User: What surface does this antibody Fv cover on its target, a clostridial protein containing the putative catalytic core domain of the NTP pyrophosphohydrolase MazG?

Target: MDKKSQEFKNLIYDLANGSLDLAHFPVAESKYVENEYEEGKLCSNLYSEMRDAYDRICTRLGKSDQEDRDVEIIINNLLDIGKYLSMKMYDYGYLFSTNKI

Starting Fv: VH: EVQLVQSGAEVKKPGESLKISCKGSGYTDTYSLTGWVRQMPGKGLEWMGVINLDLSDTRYSPSFQGQVTISADKSISTAYLQWSSLKASDTAMYYCARQAEPSESFLNRELKIVWGKGTTVTVSS VL: QSVLTQPPSASGTPGQRVTISCSGSSSNIGSSNVYWYQQLPGTAPKLFIYRNNERPSGVPDRFSGSKSGTSASLAISGLRSEDEADYYCAALDKSEQKGVFGTGTKVTVL

Reply: It covers the target's loop from Gly18 to Val27 and neighbouring helices, which CDR-H3 contacts around Tyr47, Tyr54 and Glu72. Numbering runs sequentially along each chain, without an antibody scheme. Every structure and binding effect here is computed, not measured.

User: With that as the incumbent, how does heavy-chain L55V+P102Y fare?

Reply: It is predicted to be deleterious. Heavy-chain Leu55 rests against target Met1, and Pro102 against target Ser19. Losing proline may loosen CDR-H3, but the candidate has no reliable pose to show a cause.

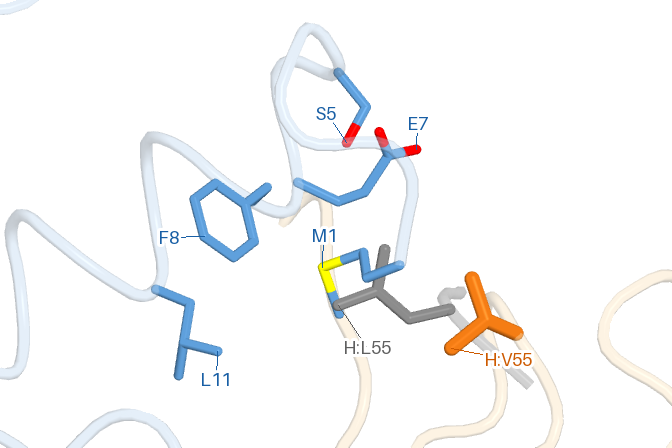
Heavy-chain L55V near target Met1, Glu7 and Leu11, with the old side chain gray, the new one orange and target residues blue. Only one of the repeated predictions is pictured each time, with dashes for its possible hydrogen bonds; the description keeps to bonds found in a majority of the models.

User: What about heavy-chain L107Y+R109F+I113R?

Reply: This too is predicted to be deleterious. Heavy-chain Arg109 hydrogen-bonds to the target's Asn17 backbone, which phenylalanine's ring cannot do. Heavy-chain Leu107 and Ile113 also give up their packing, on target Tyr54 and Phe25 respectively, if the new residues fit poorly; the pose is too uncertain to tell.

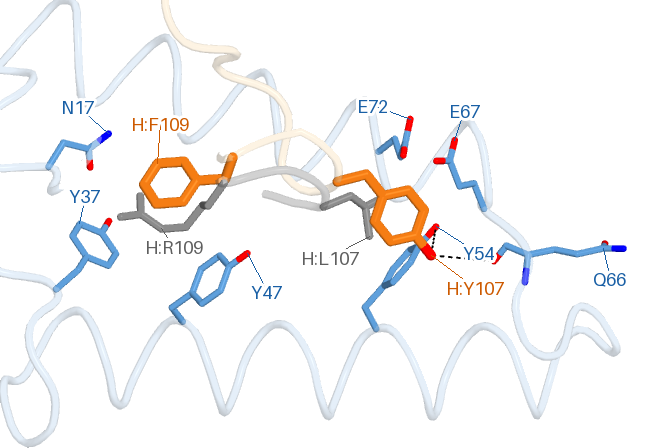
Heavy-chain R109F and L107Y near target Asn17, Tyr47 and Tyr54.

User: And heavy-chain V50W+R59W+R109Y?

Reply: The prediction is deleterious, with no dependable pose. Heavy-chain Val50 sits against target Phe25 and Pro26, where tryptophan may be too bulky, and heavy-chain Arg59 skims the same loop.

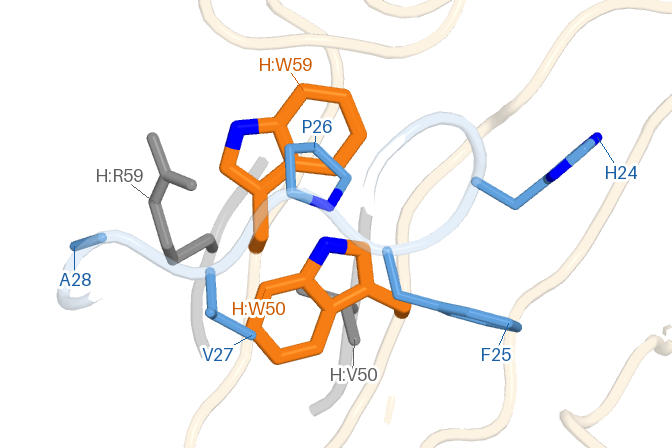
Heavy-chain V50W and R59W beside target Phe25, Pro26 and Val27.

User: Heavy-chain P102L+R109G with light-chain Y35H?

Reply: That is predicted to be deleterious, and the pose is again unresolved. Light-chain Tyr35 donates a hydrogen bond to the target's Leu20 backbone that shorter histidine may miss. Three setbacks now share the loss of heavy-chain Arg109, suggesting it matters, though none isolates it.

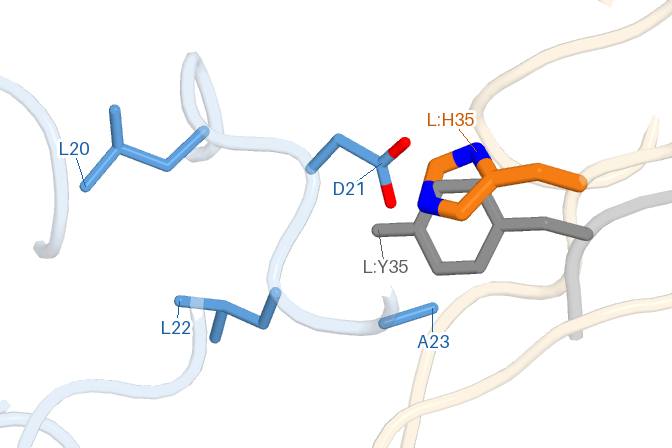
Light-chain Y35H beside target Leu20, Asp21 and Ala23.

User: Heavy-chain L107Y+I113N with light-chain N33S?

Reply: The predicted effect is neutral, so the incumbent stays. Heavy-chain Tyr107 keeps leucine's packing and adds hydrogen bonds to target Asp55 and the Gln66 backbone. Heavy-chain Asn113 trades packing on target Asp21 and Phe25 for a hydrogen bond to Asp21, perhaps offsetting that gain. Light-chain Ser33 makes no lasting contact.

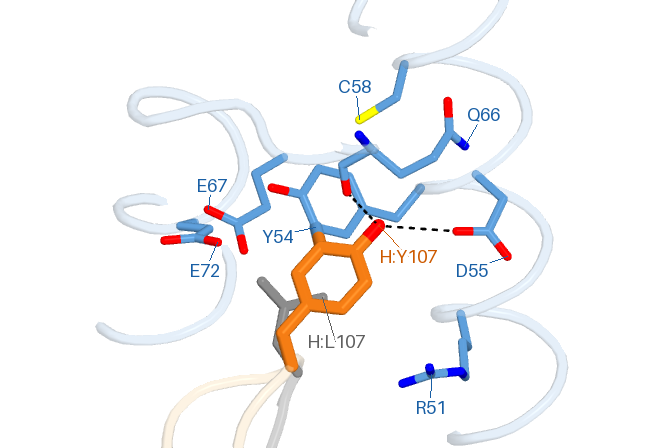
Heavy-chain L107Y among target Tyr54, Asp55 and Gln66.

User: How about heavy-chain T34F+G35V?

Reply: The pair is predicted to be neutral. Heavy-chain Val35 packs against target His24 and Phe25, which glycine only grazes, while heavy-chain Phe34 remains marginal. The extra packing brings no clear advantage.

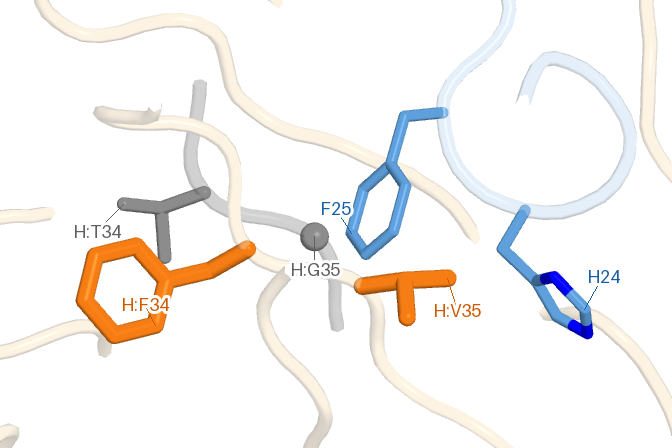
Heavy-chain G35V and T34F near target His24 and Phe25.

User: Heavy-chain A97V with light-chain R51S?

Reply: It is likewise predicted to be neutral. Heavy-chain Val97 reaches target His24 and Phe25 better than alanine, but light-chain Ser51 lacks arginine's hydrogen bond to the target's Gly18 backbone. The two may cancel.

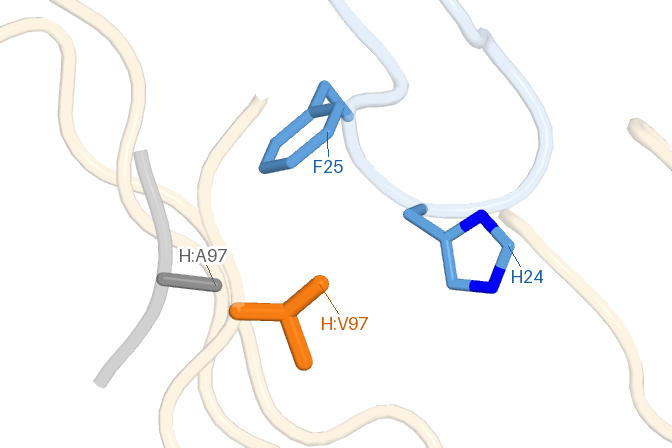
Heavy-chain A97V against target His24 and Phe25.

User: Heavy-chain Y31T with light-chain K98R?

Reply: This candidate is predicted to be beneficial and becomes the incumbent. Heavy-chain Thr31 gives up tyrosine's hydrogen bond to target Asp14 and its packing there and on Leu20. Light-chain Arg98, like lysine, just brushes target Pro26. Elsewhere, heavy-chain Glu104 no longer sits close to the like-charged target Asp80, but the replacements' own contacts do not explain the gain.

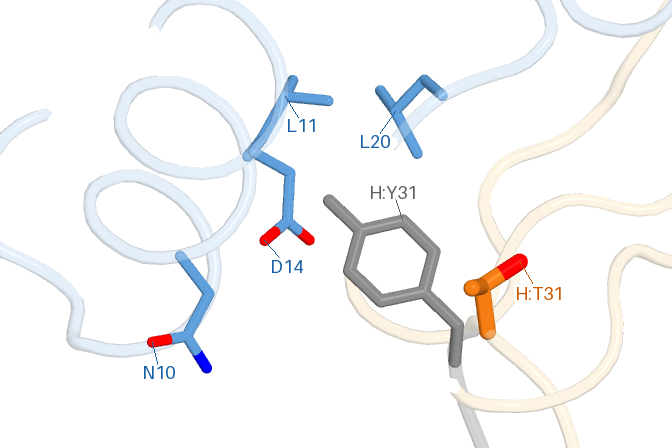
Heavy-chain Y31T near target Asp14 and Leu20.

User: What does light-chain N33Y+Q97N do?

Reply: It is predicted to be beneficial, and both replacements carry forward. Light-chain Tyr33 spans a gap to hydrogen-bond with target Asn35. Light-chain Gln97 only skims the target in the outgoing incumbent, whereas Asn97 bonds to the Val27 backbone and Ser30. The shorter amide seems better placed, though either replacement could be responsible.

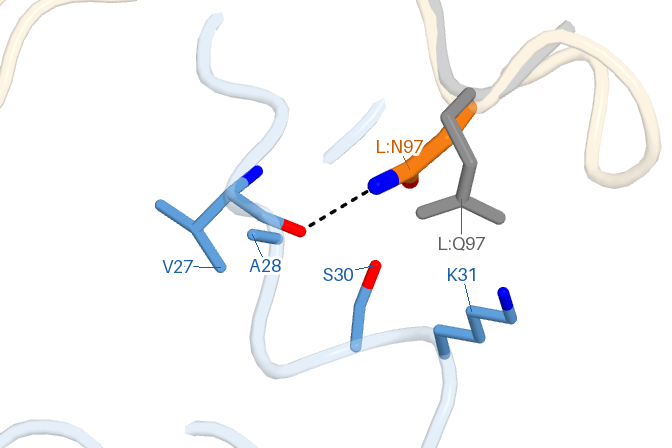
Light-chain Q97N beside target Val27 and Ser30.

User: Heavy-chain R59A+S105T with light-chain G99I?

Reply: These come out neutral in prediction. Light-chain Ile99 adds packing on target Ala23 and His24, but heavy-chain Ala59 loses arginine's contact with target Val27, and heavy-chain Thr105 holds nothing steadily. Several hydrogen bonds elsewhere also disappear, plausibly erasing any gain.

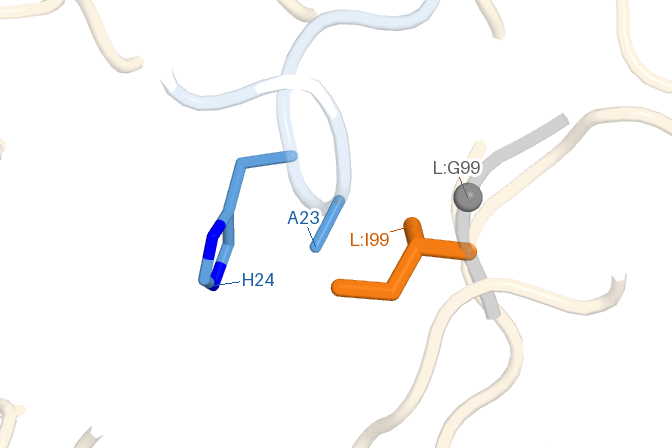
Light-chain G99I against target Ala23 and His24.

User: Heavy-chain T34S+D57T+E104R?

Reply: The set is predicted to be beneficial and gives a new incumbent. Heavy-chain Arg104 forms a salt bridge with target Asp80, where glutamate carries the same charge as the target. Heavy-chain Thr57 removes an acid near target Glu29, while Ser34 stays peripheral. Better charge matching is a likely reason, though no replacement is isolated.

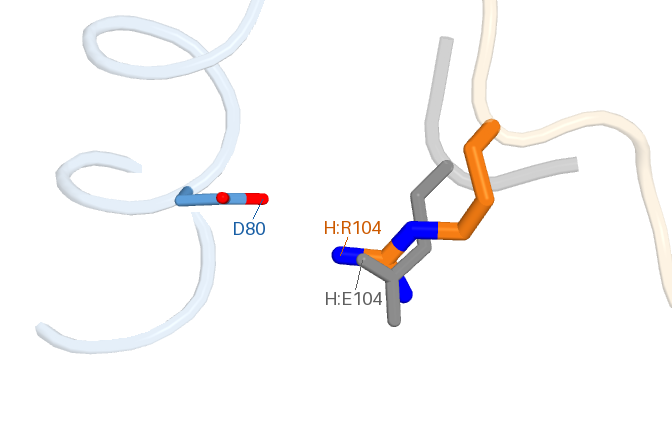
Heavy-chain E104R facing target Asp80.

User: Heavy-chain D54N+Q99K+I113A?

Reply: Together they are predicted to be deleterious. Heavy-chain Lys99 gains a salt bridge to target Asp14 but loses glutamine's hydrogen bonds to the Ser19 and Asp21 backbone, which may be worth more. Heavy-chain Ala113 loses packing on target Asp21, and heavy-chain Asn54 keeps its contact with target Glu7.

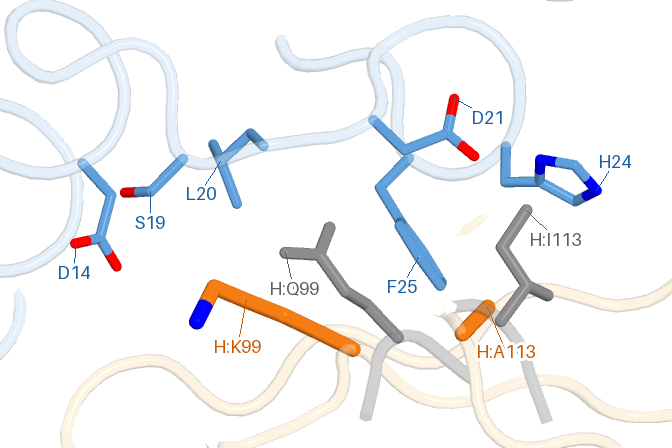
Heavy-chain Q99K and I113A near target Asp14, Ser19, Asp21 and Phe25.

User: And heavy-chain L33P+R98F?

Reply: That is predicted to be strongly deleterious. Heavy-chain Leu33 covers target Leu20, Phe25 and Val27; proline retains only Phe25. Heavy-chain position 98 hardly meets the target either way. The salt bridge to target Asp80 and light-chain Asn97's hydrogen bonds also vanish, so the replacements may distort the binder's loops.

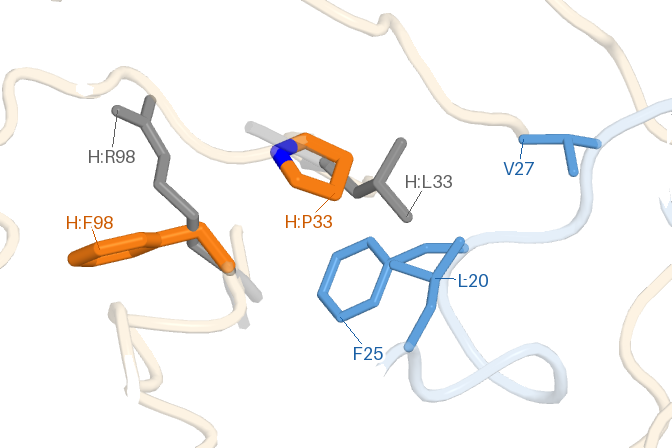
Heavy-chain L33P and R98F near target Leu20, Phe25 and Val27.

User: Heavy-chain T57Q+N108H?

Reply: A deleterious effect is predicted. Heavy-chain Gln57 packs on target Met1 better than threonine, and heavy-chain position 108 has no stable contact before or after. Heavy-chain Phe106 slips off target Glu72, but the contacts offer little other explanation.

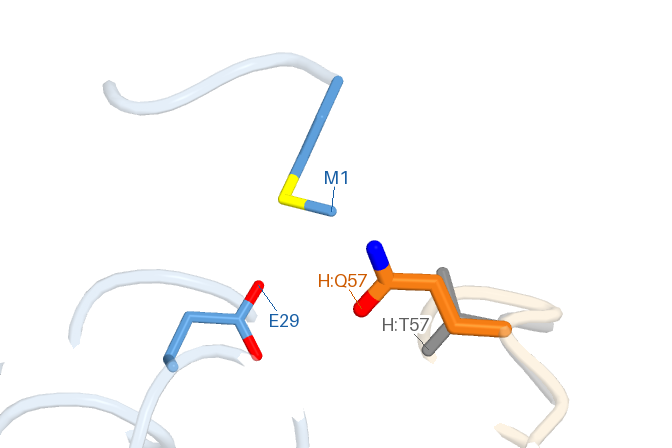
Heavy-chain T57Q near target Met1 and Glu29.

User: Heavy-chain D29S+L111S with light-chain L92R?

Reply: This combination is predicted to be beneficial and takes over as incumbent. Light-chain Arg92 keeps leucine's packing on target Leu22, extends it to Ala23 and hydrogen-bonds to Ser30. Heavy-chain Ser111 swaps packing on target Ser19 for a bond to its backbone, while heavy-chain Ser29 merely grazes target Lys83. The added polar contacts plausibly help.

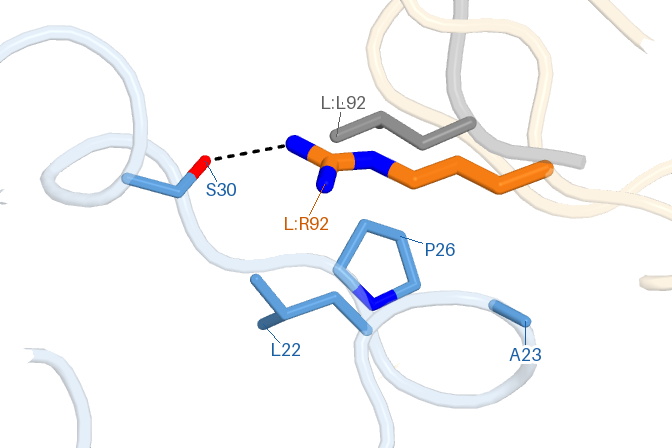
Light-chain L92R beside target Leu22, Ala23 and Ser30.

User: Heavy-chain S29T+L107A with light-chain G99S?

Reply: The result is predicted to be neutral. Heavy-chain Ala107 still touches target Tyr54 but loses a backbone hydrogen bond to Arg51, while light-chain Ser99 gains a bond to the target's Ala23 backbone. Heavy-chain Thr29 makes no firm contact. It looks like an even trade.

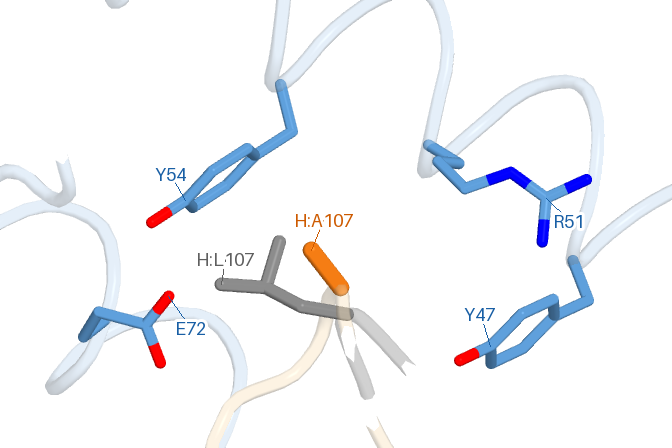
Heavy-chain L107A near target Arg51 and Tyr54.

User: Heavy-chain S34Y+Q99Y?

Reply: The pair is predicted to be deleterious. Heavy-chain Tyr34 remains marginal. Heavy-chain Tyr99, like lysine earlier, engages target Asp14 while giving up the Ser19 and Asp21 backbone bonds, and heavy-chain Thr30 and Thr31 lose contacts with that aspartate. Glutamine seems the better fit, though it is never replaced alone.

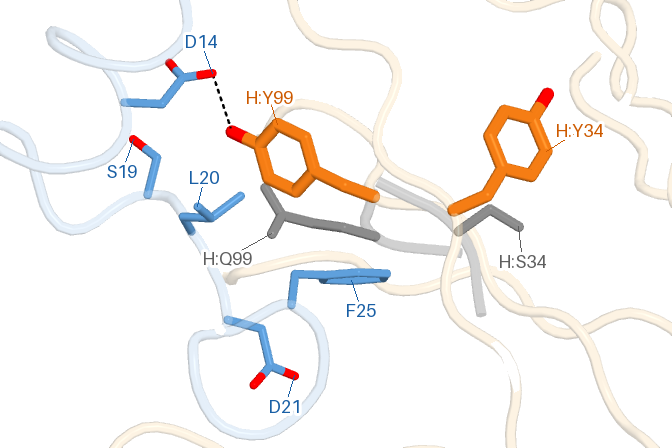
Heavy-chain Q99Y and S34Y near target Asp14, Ser19, Asp21 and Phe25.

User: Which design comes out best overall?

Reply: The incumbent carrying heavy-chain D29S+Y31T+T34S+D57T+E104R+L111S and light-chain N33Y+L92R+Q97N+K98R. It is predicted to be far better than the start, with a confidently modelled interface.

Final Fv: VH: EVQLVQSGAEVKKPGESLKISCKGSGYTSTTSLSGWVRQMPGKGLEWMGVINLDLSTTRYSPSFQGQVTISADKSISTAYLQWSSLKASDTAMYYCARQAEPSRSFLNRESKIVWGKGTTVTVSS VL: QSVLTQPPSASGTPGQRVTISCSGSSSNIGSSYVYWYQQLPGTAPKLFIYRNNERPSGVPDRFSGSKSGTSASLAISGLRSEDEADYYCAARDKSENRGVFGTGTKVTVL

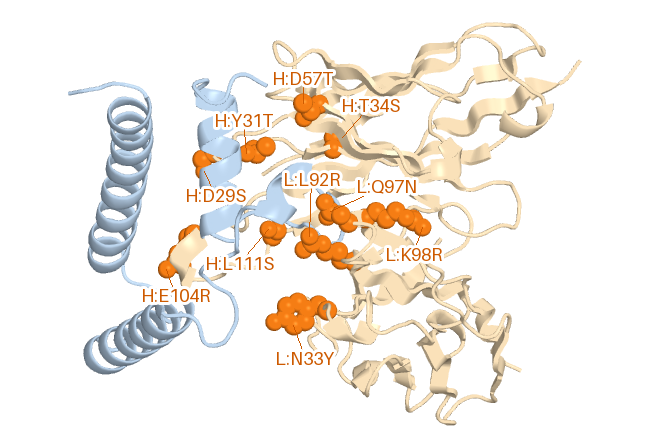
The final complex, with the target pale blue, the binder pale orange and side chains that differ from the start as orange spheres.

User: What does this target want from a binder?

Reply: The predictions favor a nonpolar cradle for target Leu20, Phe25, Pro26 and Val27, supplied by heavy-chain Leu33, Trp47, Val50 and Ile113, with light-chain Tyr35 and Tyr37 against target His24. Around it they favor polar side chains that reach the target's exposed backbone: heavy-chain Gln99, Arg109 and Ser111, and light-chain Asn97, which joins light-chain Arg92 in bonding to target Ser30. On the helices, heavy-chain Leu55 and Phe106 provide hydrophobic packing, and the small heavy-chain Thr31 ends up hydrogen-bonded to target Asp14.

Acids facing target Glu29 and Asp80 appear best avoided, although heavy-chain Arg104's salt bridge does not persist in the final model. The predictions also disfavor candidates that replace heavy-chain Leu33, Gln99, Pro102 or Arg109, with the caution that each changes only alongside other positions. Extra packing around target His24 and Phe25 shows no clear predicted benefit.